# An antibody Fv against a Monoglobus peptidoglycan binding-like domain

The surface we looked at was a patch of helices and connecting loops on a peptidoglycan binding-like domain-containing protein from Monoglobus. An antibody Fv covered it with both its heavy chain (HC) and its light chain (LC). All structures and effects here came from a prediction model, not from measurement, and real binding may differ.

The target: MWSINDDMRNIFELQVMLRELNRTLGIRLINPDGIFDHETTEAVTQVQKIAGIEPPNGEVDLLTWNEIVSLFRG

The starting Fv: VH: EVQLQQSGPELVKPGASVKMSCKASGYLSYSEIIHWVKQKPGQGLEWIGYISLVRGRTKYNEKFKGKATLTSDKSSSTAYMELSSLTSEDSAVYYCAREQGDVYWGQGTLVTVSA VL: DIVMTQSPATLSVTPGDRVSLSCRASQSITHNLHWYRQKSHESPRLLIKYASHRASGIPSRFSGSGSGSDFTLSINSVEPEDVGVYYCQNNYTSKTTFGSGTKLEIK

Predicted structure:
Amino acid sequence: MWSINDDMRNIFELQVMLRELNRTLGIRLINPDGIFDHETTEAVTQVQKIAGIEPPNGEVDLLTWNEIVSLFRG
Amino acid sequence: EVQLQQSGPELVKPGASVKMSCKASGYLSYSEIIHWVKQKPGQGLEWIGYISLVRGRTKYNEKFKGKATLTSDKSSSTAYMELSSLTSEDSAVYYCAREQGDVYWGQGTLVTVSA
Amino acid sequence: DIVMTQSPATLSVTPGDRVSLSCRASQSITHNLHWYRQKSHESPRLLIKYASHRASGIPSRFSGSGSGSDFTLSINSVEPEDVGVYYCQNNYTSKTTFGSGTKLEIK
């Protein structure tokens, strides 16, 4: 299973996308710092609930990543 | 003063339906996920479901499928719940809750089902 | 379903006491656990999110700890206004579940 949690650069890229989604979807505002903290977990959980991903546990698997990218692109 | 405002109490007959509302104002009007929770008098909290305001996705507790219907009006930042085929088991306070960093709760809507 | 078990059911204390409320999940929910207080005739109020993070405006006497399946809410020094029922909530799955509550009373 693919996971983003293994690479700070990938975490930073995730956080940049999530920060933009605050503006478009109203999800939790976060600061991209490359650290997967509880605020990042909150933002991911919100996207998972919007997308219908089960469980919406705040962990970034491939399905979750692809949905975030899709929402980011519009 | 930012608030989640729920519609007023309902006294209804068995077999009827009721539709209640949950409106956000101010900061909370940008919330995306709206939950609904049932609490019978003197009892605990039971999750009904949620609705995604922007995309309209719903998730239901299986127990409430066919009983509760969740809808929303994005332009007014209002979520709705309709309860159908009411029985005395539906008499409860119904809360909405919105997530925006924290979880914020409305004041509740009392539904009393009485013959 | 994830079952949330709270203990004790009722806790009677004196103002100034340090108290701990327990919540156990039937499976690991990582840190996806919220704590609420519900005062009589009021809606629930979020106290702690994600096991250990105080919600906005919550006094520092409230703290949360634990992960996986065992969680604790601590009140450093109980005040009369803390009377109410405390619920834990699973936020790991879409079907969220609540514990049955711990009622906190002042002697």

Numbering runs sequentially along each chain. Antibody residues carry HC or LC, and unlabelled residues are the target's. Each round was compared with the parent sequence, the best design up to that point.

## Round 1: HC R to E at position 57, LC H to T at position 53

This variant, modelled with the target, was seemingly a weaker binder. In CDR-H2, HC R57 had hydrogen-bonded to the backbone of I50 and A51. Glutamate cannot donate such bonds and merely rested against G52. In CDR-L2, LC T53 only grazed H38, where histidine had packed.

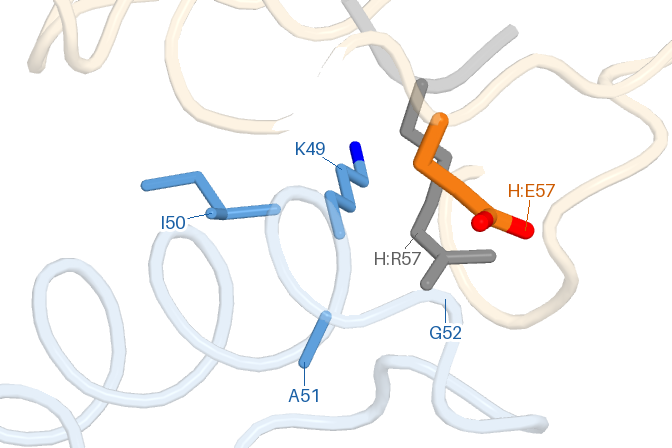
HC R to E at position 57 beside K49, I50, A51 and G52, with old side chains gray, new ones orange and target residues blue. Only one of the repeated predictions is pictured each time, with dashes for its possible hydrogen bonds; the discussion ignores those that don't recur across predictions.

## Round 2: HC Y to M at position 50, LC K to R at position 49

Here the changes lowered predicted binding. HC Y50 had hydrogen-bonded to the backbone of the target's K49, while framework residue LC K49 formed a salt bridge with E42. Methionine lacks the hydroxyl, and arginine might crowd the positive R28, but no reliable pose emerged to check either idea.

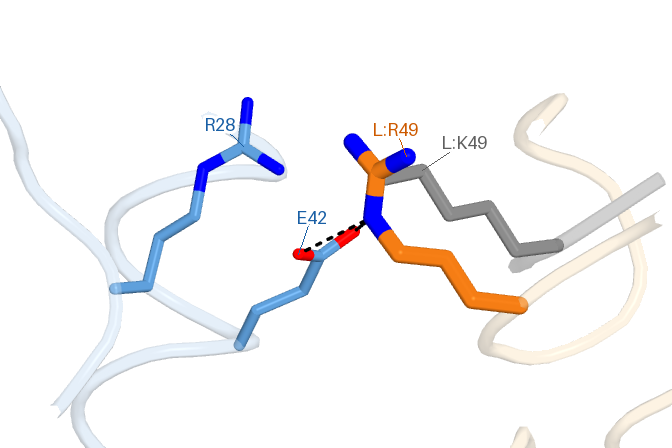
LC K to R at position 49, with R28 and E42.

## Round 3: HC S to N at position 52, HC R to I at position 57, LC H to S at position 53

The variant's computed affinity decreased. HC N52 gained hydrogen bonds to the backbone of K49 and I50, but HC I57 gave up arginine's backbone bonds and LC S53 left H38. The losses apparently outweighed the gain.

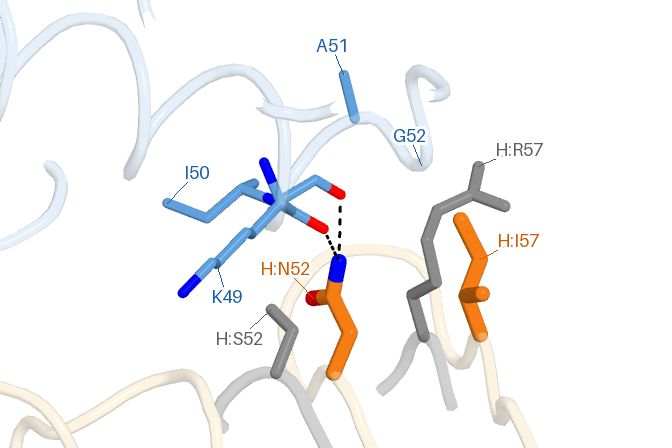
HC S to N at position 52 and R to I at position 57, with K49, I50, A51 and G52.

## Round 4: HC V to I at position 54, HC Q to L at position 100, HC G to A at position 101

After these changes, the expected affinity was lower. In CDR-H3, HC L100 lay against G26 and bonded to Q46 through its backbone, while HC I54 and HC A101 only brushed the target. HC E32 lost touch with I50, but the contacts offered no clear explanation.

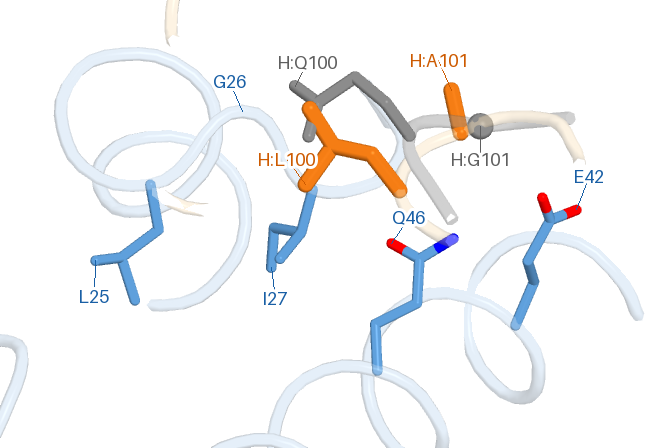
HC Q to L at position 100 and G to A at position 101, overlaid near L25, G26, I27, E42 and Q46.

## Round 5: HC I to S at position 33, HC S to D at position 52

This variant was predicted to bind far less avidly than the parent sequence, and its pose was uncertain. In CDR-H1, HC I33 had packed against K49 and I50. Serine probably removed that hydrophobic cover, and aspartate may have put a charge near backbone carbonyls.

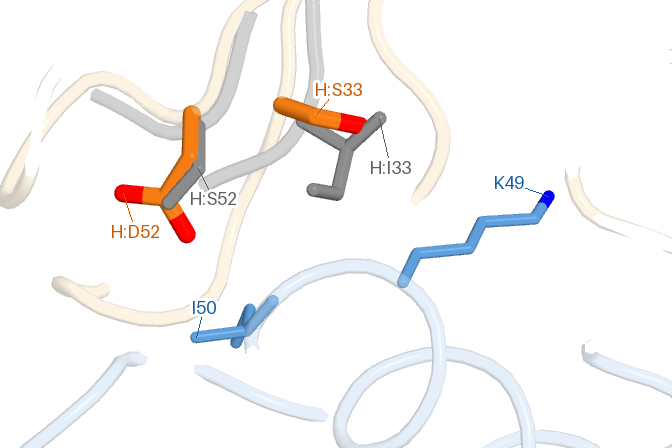
HC I to S at position 33 and S to D at position 52, laid onto the parent's pose beside K49 and I50.

## Round 6: HC Q to S at position 100, LC H to T at position 53

The modelled variant appeared to be a weaker binder. HC Q100 had just reached G26 and Q46, and the shorter serine held neither. LC T53 again loosened the contact with H38.

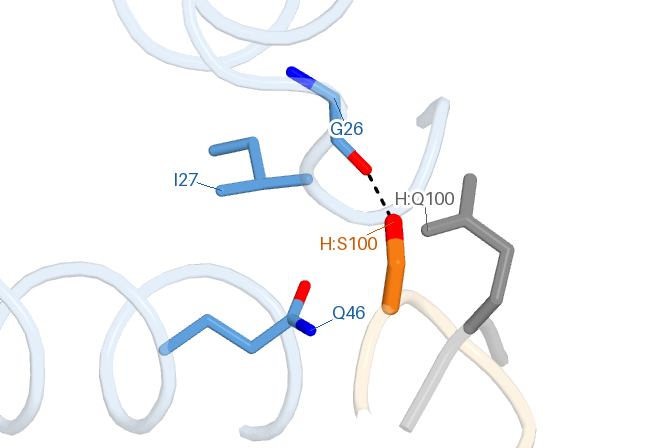
HC Q to S at position 100, with G26, I27 and Q46.

## Round 7: HC E to G at position 32, HC G to N at position 101

Here the pair raised predicted binding, and it became the parent sequence. HC G32 traded packing on I50 for a backbone-to-backbone hydrogen bond with L25. Where glycine had barely reached the target, HC N101 lay against R28 and hydrogen-bonded to it and to the L29 backbone. HC Q100 also engaged G26 and Q46. Together, the changes seemed to satisfy polar groups along this loop.

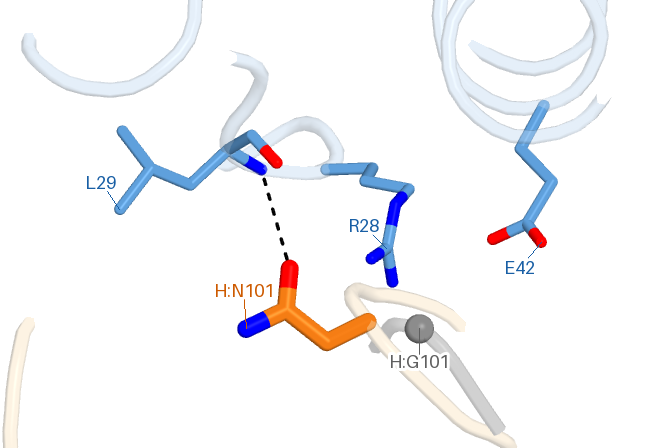
HC G to N at position 101, with R28, L29 and E42.

## Round 8: HC R to F at position 57, LC H to T at position 53, LC N to F at position 91

Computed affinity was roughly maintained, and the parent sequence stayed. HC F57 exchanged backbone hydrogen bonds for packing across I50, A51 and G52, and LC F91 made a similar exchange at K49. LC T53 now hydrogen-bonded to H38 and E42. Gains and losses may have cancelled.

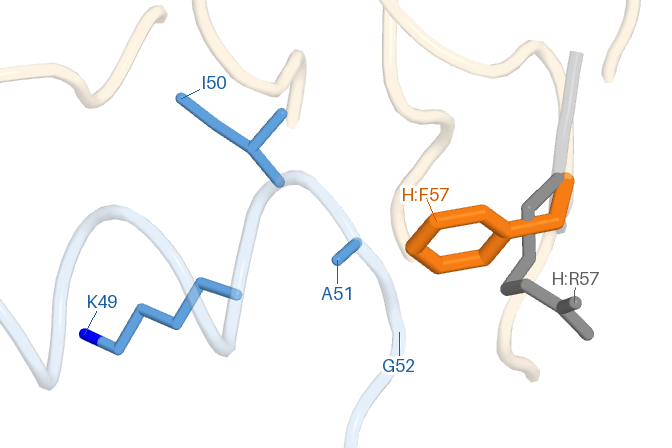
HC R to F at position 57, overlaid beside K49, I50, A51 and G52.

## Round 9: HC I to M at position 33, HC Y to W at position 50, LC T to D at position 93

With these changes, the expected affinity was much lower. HC M33 kept K49 but lost Q46 and I50, and HC W50 lost tyrosine's hold on K49. LC D93 dropped threonine's faint contacts with E54 and P56. A new salt bridge from HC K59 to E54 apparently could not compensate.

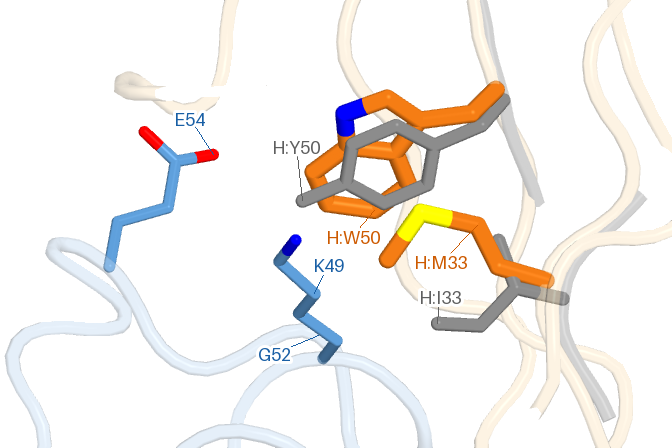
HC I to M at position 33 and Y to W at position 50, overlaid near K49, G52 and E54.

## Round 10: HC S to N at position 52, LC H to I at position 31, LC H to S at position 53

This variant was predicted to bind more avidly, and all three changes were carried forward. HC N52 went beyond serine's packing on I50, bonding to the K49 and I50 backbone. In CDR-L1, LC I31 packed against H38 and T41, where histidine had made no lasting contact. LC S53 swapped H38 for a hydrogen bond to E42.

Two of these changes had appeared in round 3, but with a different parent and third change, so none could take sole credit.

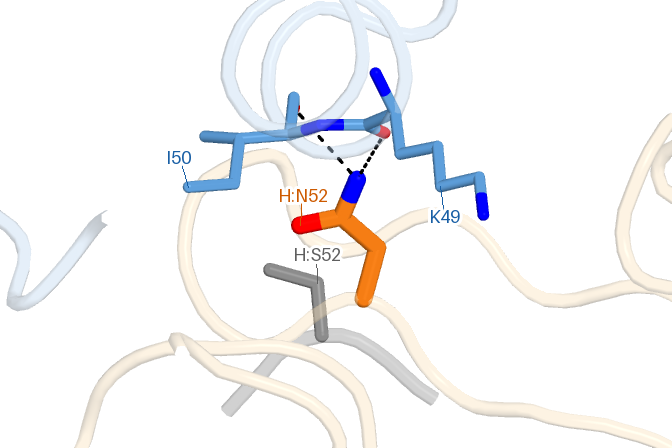
HC S to N at position 52, overlaid beside K49 and I50.

## Round 11: HC I to V at position 33, LC S to T at position 53

In the model, this was seemingly a much weaker binder. LC T53 kept the bond to E42, but HC V33 no longer reached K49, and HC N52 lost its bond there. The shorter side chain at HC position 33 was the likelier cause.

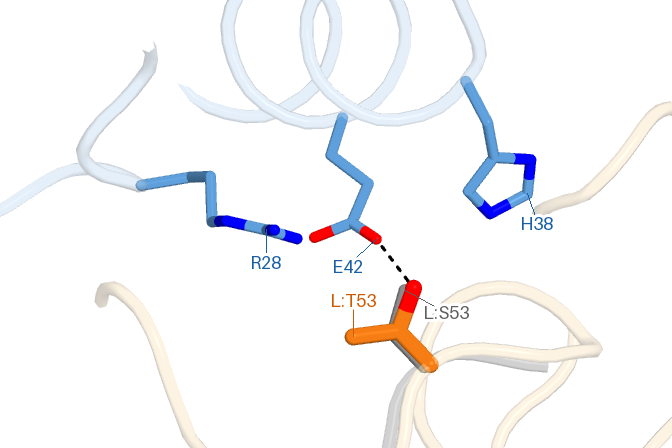
LC S to T at position 53, with R28, H38 and E42.

## Round 12: HC S to A at position 31, LC N to D at position 91

Here predicted binding held about steady, and the parent sequence stayed. HC A31 replaced a hydrogen bond to the L25 backbone with packing. In CDR-L3, LC D91 turned a hydrogen bond with K49 into a salt bridge, but LC N32 lost its own bond to that lysine, perhaps offsetting the benefit.

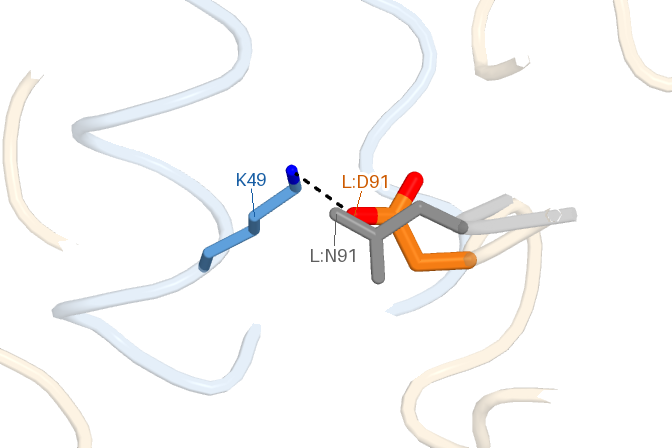
LC N to D at position 91, with the target's K49.

## Round 13: HC S to A at position 31, HC I to M at position 34, HC R to I at position 57

Computed affinity decreased sharply. HC A31 still bonded to L25 through its backbone, HC I57 packed on A51 and G52, which arginine now only skimmed, and neither residue at HC position 34 engaged the target. However, HC Y27 and HC L28 released R23, T24 and L25, suggesting an indirect disturbance of CDR-H1.

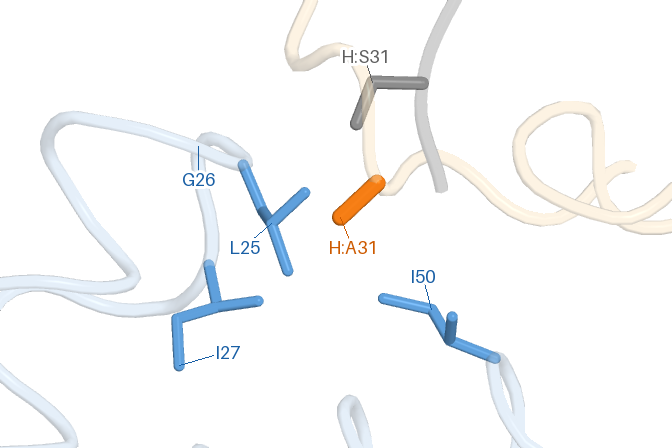
HC S to A at position 31, overlaid near L25, G26, I27 and I50.

## Round 14: HC L to Q at position 28, HC R to F at position 55, LC I to H at position 31

After these changes, the expected affinity was far lower. The pose shifted, and HC Q28 left T24 and L25 to bond with N22. HC F55 found L25, I50 and L71, but lacked arginine's salt bridge with E67 and bond to the A51 backbone. LC H31 kept H38 but lost T41. The new packing seemed a poor substitute.

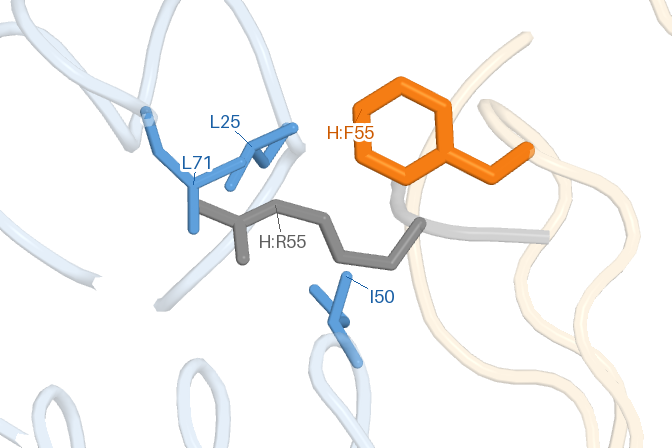
HC R to F at position 55, overlaid near L25, I50 and L71.

## Round 15: LC N to L at position 32, LC Y to R at position 50

This variant was predicted to bind far less avidly. LC L32 rested on N57, without asparagine's hydrogen bonds to K49 and the P56 backbone. LC R50 gained a salt bridge with E42 but lost tyrosine's packing on T45 and Q46, and its positive charge sat near R28, probably a source of repulsion.

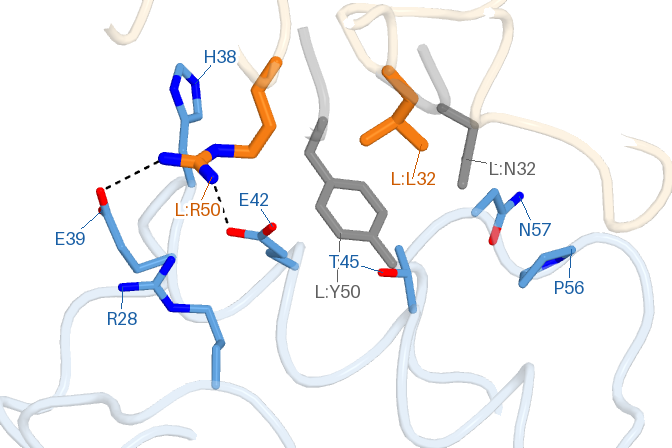
LC N to L at position 32 and Y to R at position 50, with R28, H38, E42, T45, P56 and N57.

## Round 16: HC N to W at position 101, LC I to T at position 31, LC K to L at position 49

The modelled variant looked a much weaker binder. HC W101 kept its backbone bonds but lost the I27 packing and the side-chain bond to Q46. LC T31 let go of H38 and T41, and the uncharged LC L49 gave up the E42 salt bridge. Any of these losses could have mattered.

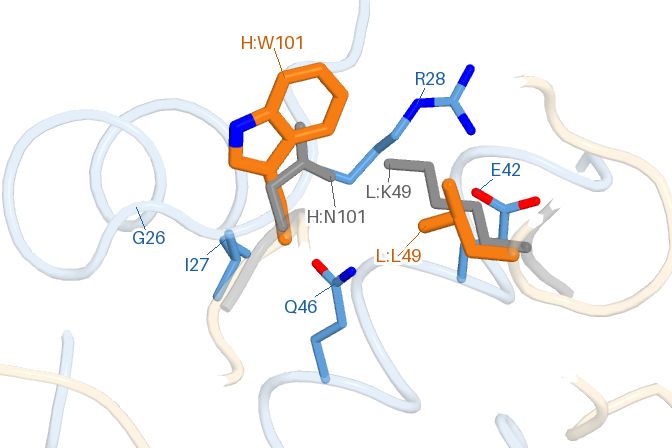
HC N to W at position 101 and LC K to L at position 49, with G26, I27, R28, E42 and Q46.

## Round 17: HC S to D at position 31, LC I to Y at position 31, LC Y to R at position 50

Here predicted binding fell steeply, with no trustworthy pose to explain it. The changes replaced residues that had held the L25 backbone and the helix from H38 to Q46. LC R50 was shared with round 15, which cast some suspicion on it.

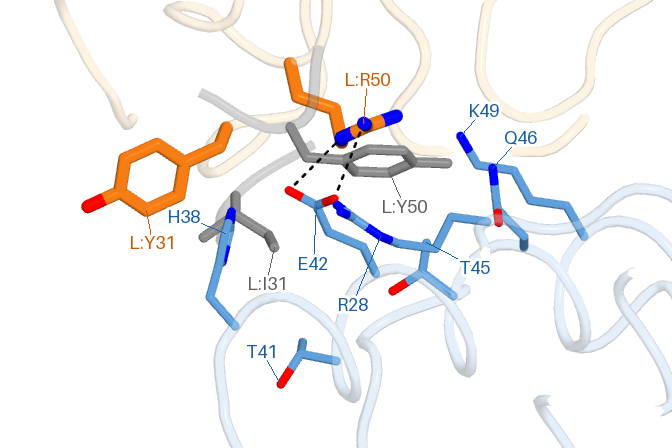
LC I to Y at position 31 and Y to R at position 50, with R28, H38, T41, E42, T45, Q46 and K49.

## The resulting design and the target's preferences

The best design came from round 10, combining HC G32, HC N52, HC N101, LC I31 and LC S53. Its interface was modelled with confidence, and it was predicted to bind far better than the start.

Its sequence: VH: EVQLQQSGPELVKPGASVKMSCKASGYLSYSGIIHWVKQKPGQGLEWIGYINLVRGRTKYNEKFKGKATLTSDKSSSTAYMELSSLTSEDSAVYYCAREQNDVYWGQGTLVTVSA VL: DIVMTQSPATLSVTPGDRVSLSCRASQSITINLHWYRQKSHESPRLLIKYASSRASGIPSRFSGSGSGSDFTLSINSVEPEDVGVYYCQNNYTSKTTFGSGTKLEIK

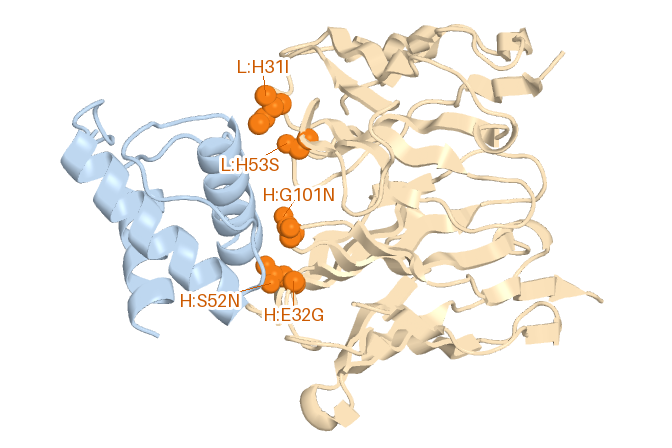
The whole final complex, with the target pale blue, the Fv pale orange and the changed side chains as orange spheres.

Because changes always came in groups, preferences at single positions remained inferences. The predictions favored surrounding the target's K49 with isoleucine at HC position 33, an acid at HC 99 and a hydrogen-bonding amide at LC 32. They also favored partners for exposed backbone from L25 to R28 and from K49 to A51: asparagines at HC 101 and HC 52, flexible glycine at HC 32, and arginine at HC 55, which also paired with E67.

Along the H38 to Q46 helix, they favored a hydrophobic side chain at LC 31 and tyrosine at LC 50, with lysine at LC 49 and a small hydroxyl side chain at LC 53 facing E42. They argued against replacing HC I33 or HC Y50, adding positive charge near R28, and giving up the polar contacts of HC R55, HC N101 or LC N32 for hydrophobic bulk.